# Substitutions in a minibinder against a DUF2793 domain-containing protein

The target, a DUF2793 domain-containing protein from Pseudomonadota, possibly one domain of it: MTGFSDYTAKKVLDHIVGKTAMGALPTGYIALFTAVGADDGTGFTEVAGGSYARVATAGADWNAAAGSSPSSNSNANAMTFPKPTADWGTVIALGIYDAATGGNLLMWDYLGNYPWLPATISAASPGVITAKGHGYGAGDKVVYSTEFGGTAPAVSQGNLTGLLDVVSPVADSFTVKSGATAVNTSGTGSGMVRKVAAQVISSGVVASFAGGTPGALVLSAA

The starting minibinder, 66 residues long: MKKTYYLFVDYSLKDGSQNISLKRLRYKKFDSEEAARKEAEKYKGKPNYYVTLKDSDGKYELLESN

Folding the sequences together gives this model.
């Protein structure tokens, strides 16, 4: 299930068919990531240090689920992180855990509500990513994935893992940098690309998901 | 060898809002291209849907980007 960790997906499936009830669900803890991992909860890089802590939520902090195709809920109350006492880095994703530290990852996604687009990648220096009608601008942040199929190209310079910067966009294609390094390819590839609303969180800058009806953090089931 | 066809259906406001979606990229499998394209017609003109056709040879085609 998209957005659910493997831990959550298994619990929900067993609950629905009466194999094992989930019991009382834990209070969710909102976490921020600077690098993403796998759906089993491994390989994520969570913000650390600088007075960072997950934001604890209670059931009353959430609006009740509503709507039809999709059904959604959102934060009724603001979810405000501690004021950083050092740089937290570039946050690219968020997650929900069942504990203040450690625990099980329940759900996660990249920051920003942008679509996954199909892409092909040429063998070139720099490699050209063709994603029809992408709408990206120079300096936009994107990620590339083969999770939904496709084959990663052979890379001769840079890499396609992690956060990428869009360079030289035209209507249906662009190239990317990994950090300051242009990504050059020696083979062709395919997969999907997605824009990410990456956030640089510096010392003294408070990060928050504003509360409301709906709040800024939406959980949806379409 | 028989080709398999896949639809990937994504729903996105494309607005940078924060959303964790349980069905962010929905996935359906078909035995024919005609069946996959017919299913994709359900999303034609629907705002915020992005529909990609893939075959088992790795060919991708964006069918809907609303």
């Amino acid at each position: 299930m998209t957005g659910f960790s493997d831990y959550t997906a298994k619990k929900v499936l067993d609950h629905i068919v009466g194999k094992t009830a989930m019991g009382a669900l834990p209070t969710g803890y909102i976490a921020l990531f600077t690098a993403v991992g796998a759906d089993d909860g491994t390989g994520f890089t969570e913000v650390a240090g600088g007075s960072y802590a997950r934001v604890a939520t209670a059931g009353a902090d959430w609006n009740a689920a509503a709507g039809s195709s999709p059904s959604s809920n959102s934060n009724a109350n603001a979810m405000t992180f501690p004021k950083p006492t050092a740089d937290w880095g570039t946050v690219i994703a968020l997650g929900i855990y069942d504990a203040a530290t450690g625990g099980n990852l329940l759900m996660w996604d990249y920051l920003g509500n942008y679509p996954w687009l199909p892409a092909t990648i040429s063998a070139a220096s720099p490699g050209v990513i063709t994603a029809k009608g992408h709408g990206y601008g120079a300096g936009d942040k994107v990620v590339y994935s083969t999770e939904f199929g496709g084959t990663a190209p052979a890379v001769s310079q840079g890499n396609l893992t992690g956060l990428l910067d869009v360079v030289s966009p035209v209507a249906d294609s662009f190239t990317v940098k990994s950090g300051a390094t242009a990504v050059n390819t020696s083979g062709t590839g395919s997969g999907m690309v997605r824009k990410v609303a990456a956030q640089v969180i510096s010392s003294g800058v408070v990060a928050s998901f504003a509360g409301g009806t709906p709040g800024a953090l939406v959980l949806s089931a379409a | 060898m028989k080709k398999t066809y896949y639809l990937f259906v994504d729903y996105s406001l494309k607005d940078g809002s924060q959303n964790i979606s349980l069905k962010r990229l929905r996935y359906k499998k078909f035995d024919s291209e005609e069946a996959a394209r017919k299913e994709a017609e359900k999303y034609k003109g629907k705002p915020n849907y992005y529909v990609t056709l893939k075959d088992s040879d790795g060919k991708y085609e964006l069918l809907e980007s609303n």

The binder's second strand paired with the target strand carrying Val218 and Ser220, beside a largely hydrophobic patch including Leu94, Ile96 and Met107. Other binder residues met the target's Asn113–Pro118 loop, Phe148 and Met192.

Every structure and binding outcome here was computed, and none was measured. Each variant was built on, and compared with, the best design so far, called the baseline.

## Lysine 59 to proline

Changing lysine 59 to proline seemed to help predicted binding. Neither residue, in the binder's fifth strand, contacted the target steadily, so any benefit was probably indirect, perhaps through proline restricting the backbone. Elsewhere, binder Ile20 gained packing on target Leu217, while binder Lys23 lost target Ala222. This variant became the baseline.

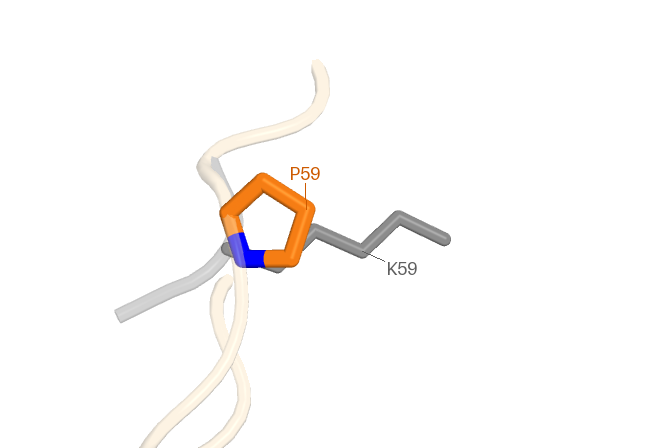
Lysine 59 to proline, with no target residue near enough to draw; close-ups show old side chains gray, new ones orange and target residues blue. These views use one predicted model apiece and draw its polar contacts as dashes; the text counts only contacts that most of the models share.

## Threonine 52 to valine

With threonine 52 changed to valine, the binder was predicted to grip far worse. Thr52, in the fourth strand, had packed on target Pro118 and Met192; the variant had no reliable pose. Valine is similar in shape but lacks the hydroxyl, whose role the contacts did not reveal.

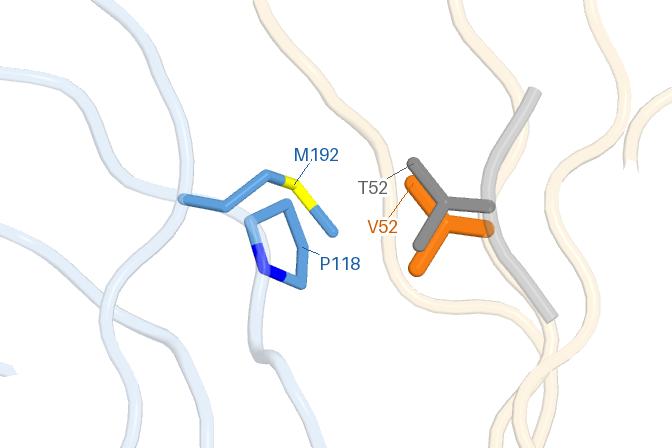
Threonine 52 to valine, with target Pro118 and Met192.

## Leucine 62 to alanine

Between the baseline and the leucine 62 to alanine variant, the predictions strongly favored the baseline. Leu62, in the fifth strand, had rested on target Pro118. The variant could not be placed confidently; alanine may be too short to cover that nonpolar ring.

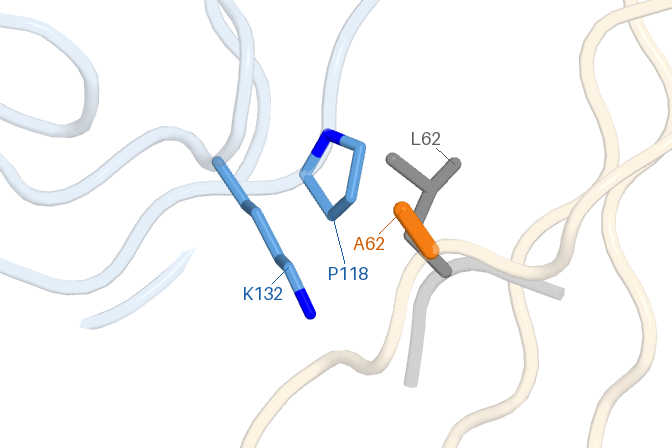
Leucine 62 to alanine, with target Pro118 and Lys132.

## Glutamine 18 to arginine, lysine 54 to tyrosine

Changing glutamine 18 to arginine and lysine 54 to tyrosine appeared to hurt modelled binding. Gln18, in the second strand, had packed on target Leu111, Phe209 and Leu217 and hydrogen-bonded to the Gly112 backbone. Arginine only grazed the target, perhaps too long and charged for this niche. In the fourth strand, Lys54's packing on target Gly149 gave way to tyrosine brushing Phe148. Either substitution could have been responsible.

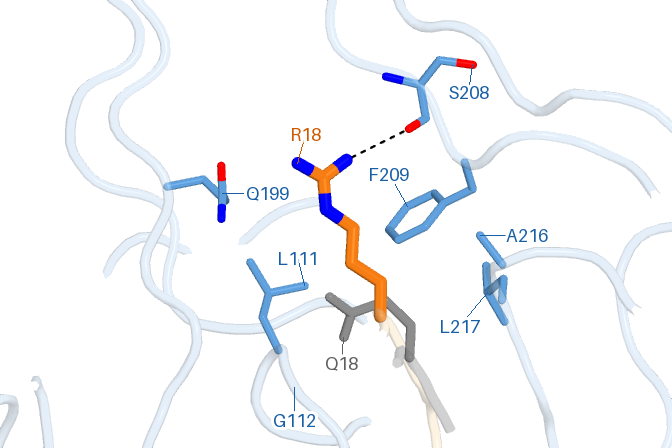
Glutamine 18 to arginine, with target residues including Leu111, Gly112, Phe209 and Leu217.

## Aspartate 15 to glutamate, lysine 54 to alanine

With aspartate 15 changed to glutamate and lysine 54 to alanine, the computed grip weakened. Loop residue Asp15 had made a backbone hydrogen bond with target Asn113, and Lys54 had packed on target Gly149. No dependable pose emerged to show which change mattered.

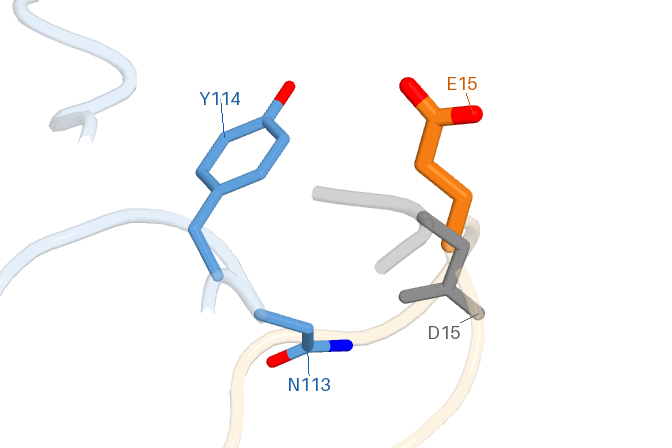
Aspartate 15 to glutamate, with target Asn113 and Tyr114.

## Leucine 13 to isoleucine, glycine 16 to valine

Of the baseline and the variant changing leucine 13 to isoleucine and glycine 16 to valine, the baseline was the better predicted binder. Both loop residues had lightly touched the target around Asn113, and the variant's placement was uncertain. Branching near the backbone may have strained the loop, particularly where it replaced flexible glycine.

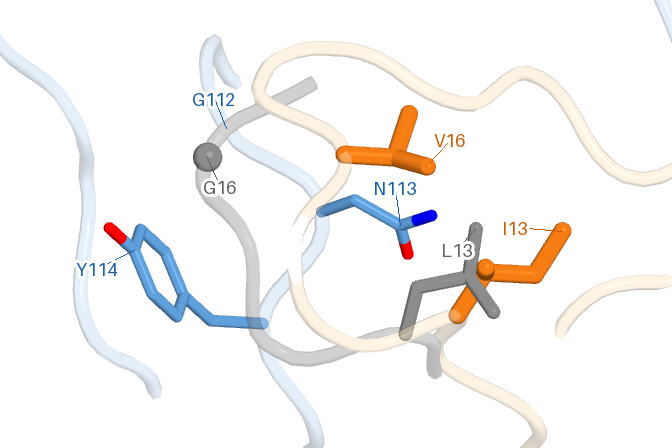
Leucine 13 to isoleucine and glycine 16 to valine, overlaid on the earlier pose, with target Gly112, Asn113 and Tyr114.

## Leucine 13 to proline, isoleucine 20 to methionine

Changing leucine 13 to proline and isoleucine 20 to methionine seemed to help computed binding. Where Leu13 had only brushed target Asn113, Pro13 packed on it and hydrogen-bonded through its own backbone, although binder Ser12 and Lys14 lost bonds to that residue. Met20 kept isoleucine's strand pairing and its packing on target Leu94, Ile96, Met107 and their neighbors. A stiffer loop or a more pliable hydrophobic side chain could explain the gain. Both substitutions entered the baseline.

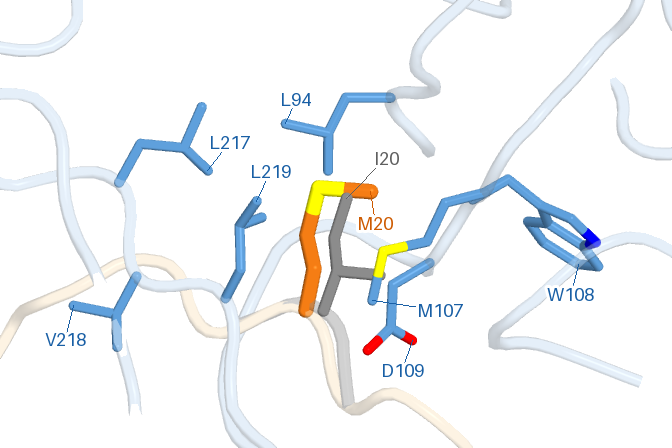
Isoleucine 20 to methionine, with target residues including Leu94, Met107, Trp108 and Leu219.

## Phenylalanine 8 to tyrosine

With phenylalanine 8 changed to tyrosine, the predicted grip was about the same. This first-strand ring still packed on target Phe148 and gained a hydrogen bond to its backbone, but lost Met192. The changes may have cancelled, and Phe8 stayed.

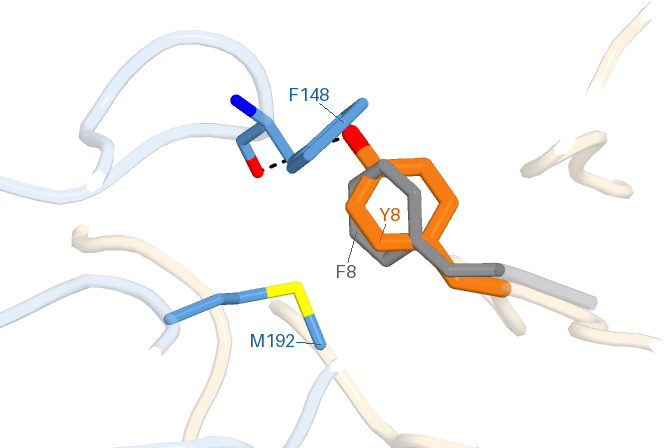
Phenylalanine 8 to tyrosine, with target Phe148 and Met192.

## Aspartate 15 to glutamate

Between the baseline and the variant changing only aspartate 15 to glutamate, the baseline was expected to bind better. Asp15 had by now only skimmed target Asn113, whereas Glu15 bonded to it through the backbone. Binder Asp10 lost packing on target Pro115, but the contacts offered no clear explanation.

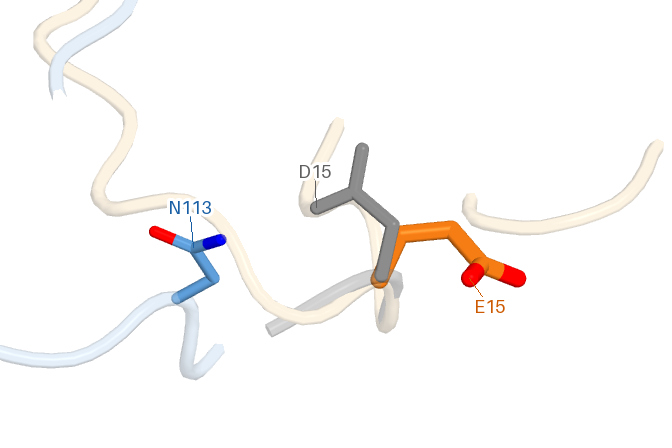
Aspartate 15 to glutamate, with target Asn113.

## Arginine 24 to tyrosine, tyrosine 60 to glycine

Changing arginine 24 to tyrosine and tyrosine 60 to glycine seemed not to matter for predicted binding. Loop residue Arg24 had formed a salt bridge with target Asp109 while lying near the like-charged Arg194; Tyr24 instead packed on target Trp116 and Phe148. In the fifth strand, Gly60 gave up tyrosine's packing on target Pro118 and Met192 and its bonds to the Phe148 and Gly150 backbone. One ring may have compensated for the other. Neither substitution was kept.

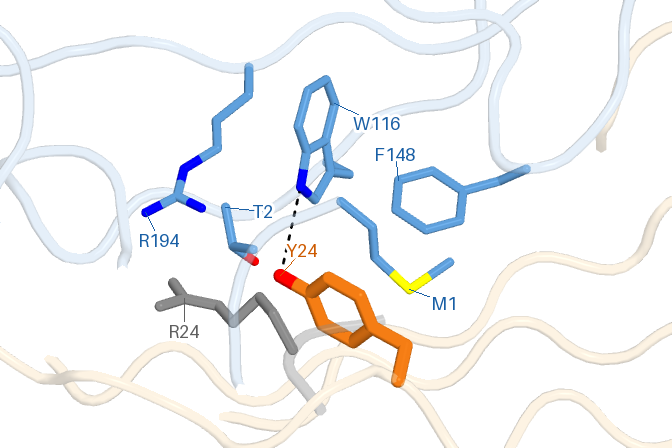
Arginine 24 to tyrosine, with the old binder overlaid on the new pose and target residues including Trp116, Phe148 and Arg194.

## Phenylalanine 8 to isoleucine, glutamine 18 to isoleucine

With phenylalanine 8 and glutamine 18 both changed to isoleucine, the modelled grip was far worse. Ile8 still packed on target Phe148 and Met192. Ile18 kept the strand pairing but lost packing on target Leu94 and Leu111 and, lacking an amide, the hydrogen bonds to the Tyr110 and Gly112 backbone. That made position 18 the likelier cause, though it was not tested alone.

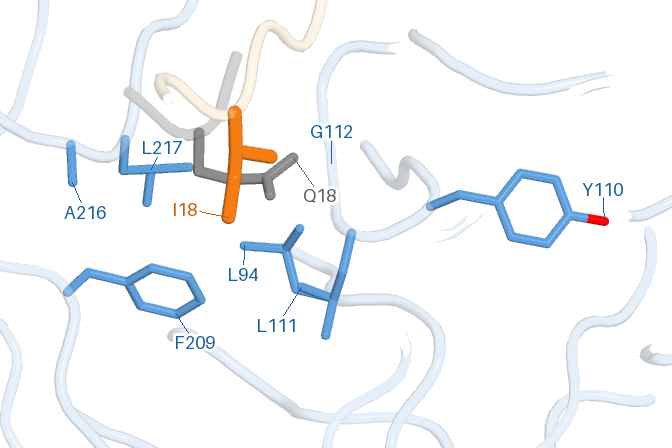
Glutamine 18 to isoleucine, with target residues including Tyr110, Leu111, Gly112 and Phe209.

## Aspartate 10 to lysine

Of the baseline and the aspartate 10 to lysine variant, the baseline was by far the better predicted binder. Asp10, in the first strand, had packed on target Pro115 and hydrogen-bonded to the Trp116 backbone. Lysine lost both and brought positive charge near target Arg194, probably causing repulsion. Binder Phe8 also lost its packing.

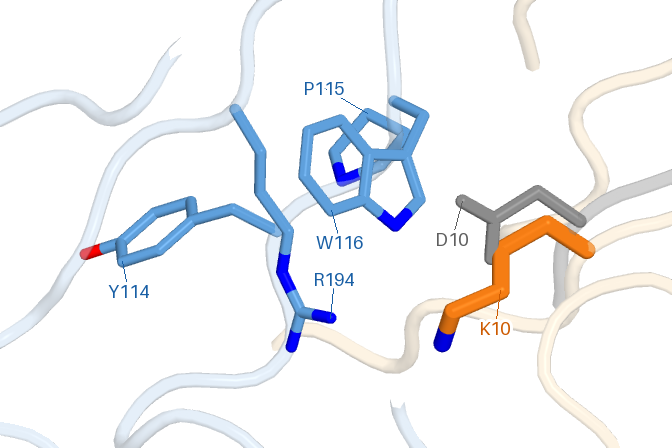
Aspartate 10 to lysine, with target Tyr114, Pro115, Trp116 and Arg194.

## Arginine 24 to glutamate

Changing arginine 24 to glutamate appeared to make little difference to computed binding. Glu24 merely brushed target Met1 and Thr2, abandoning the Asp109 salt bridge but also the like-charge encounter with Arg194. Arginine's attractions and repulsion may have roughly balanced. The baseline was retained.

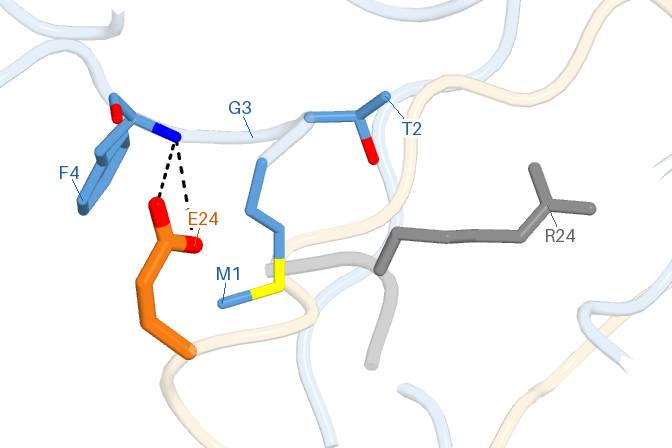
Arginine 24 to glutamate, with the old binder overlaid on the new pose and target Met1 through Phe4.

## Serine 12 to glutamine

With serine 12 changed to glutamine, the binder was predicted to grip better. In the baseline, this loop serine had packed only on target Pro115. Glutamine also reached Asn113 and Tyr114 and hydrogen-bonded to the Tyr114 backbone, suggesting that a longer polar side chain suited this spot. Binder Arg24 also shifted away from target Arg194. This variant became the baseline.

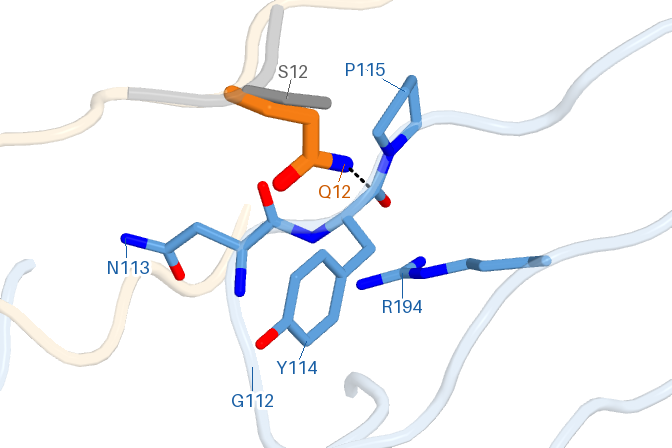
Serine 12 to glutamine, with target residues including Asn113, Tyr114 and Pro115.

## Lysine 54 to leucine

Between the baseline and the lysine 54 to leucine variant, neither was the better predicted binder. Lys54 had been hydrogen-bonding to the backbone of target Phe148, which leucine only grazed. That bond apparently contributed little, and lysine stayed.

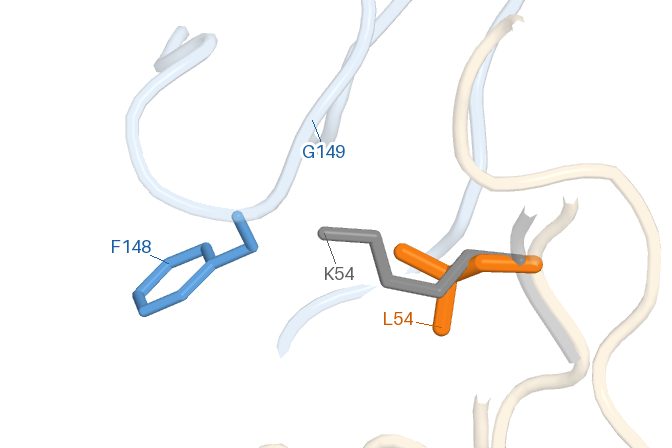
Lysine 54 to leucine, with target Phe148 and Gly149.

## The final design

The best design combined serine 12 to glutamine, leucine 13 to proline, isoleucine 20 to methionine and lysine 59 to proline. It was predicted to bind far better than the start, with a confidently modelled interface in which Pro59 now packed on target Gly149, Gly191 and Met192.

Its sequence: MKKTYYLFVDYQPKDGSQNMSLKRLRYKKFDSEEAARKEAEKYKGKPNYYVTLKDSDGPYELLESN

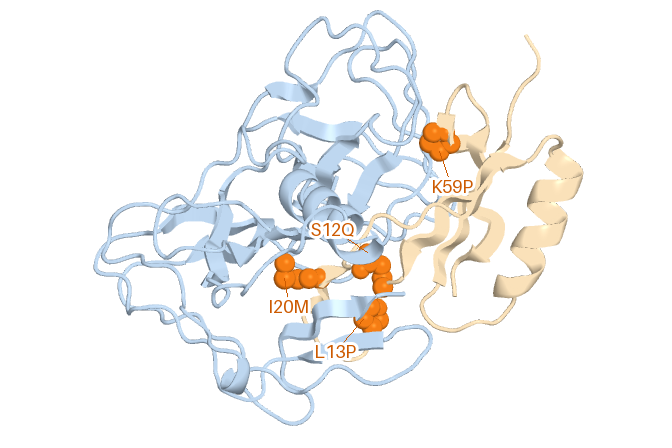
The final complex, with the target pale blue, the binder pale orange and side chains differing from the start as orange spheres.

## What the target wants

The predictions favored a binder strand paired with target Ala216–Ser220, with a hydrophobic side chain at binder position 20 against target Leu94, Ile96 and Met107. Glutamine at 18 both packed and bonded to the target backbone. Along the target's Asn113–Pro118 loop, they favored aspartate at 10, glutamine at 12, threonine at 52 and leucine at 62. Either phenylalanine or tyrosine at 8 suited target Phe148. Proline was favored at 59, as was proline 13 together with methionine 20, while positions 24 and 54 tolerated some change.

The predictions disfavored positive charge at 10, glutamate at 15, valine at 52 and alanine at 62. Replacing Gln18 or Gly16 also looked risky, though that evidence came only from paired substitutions.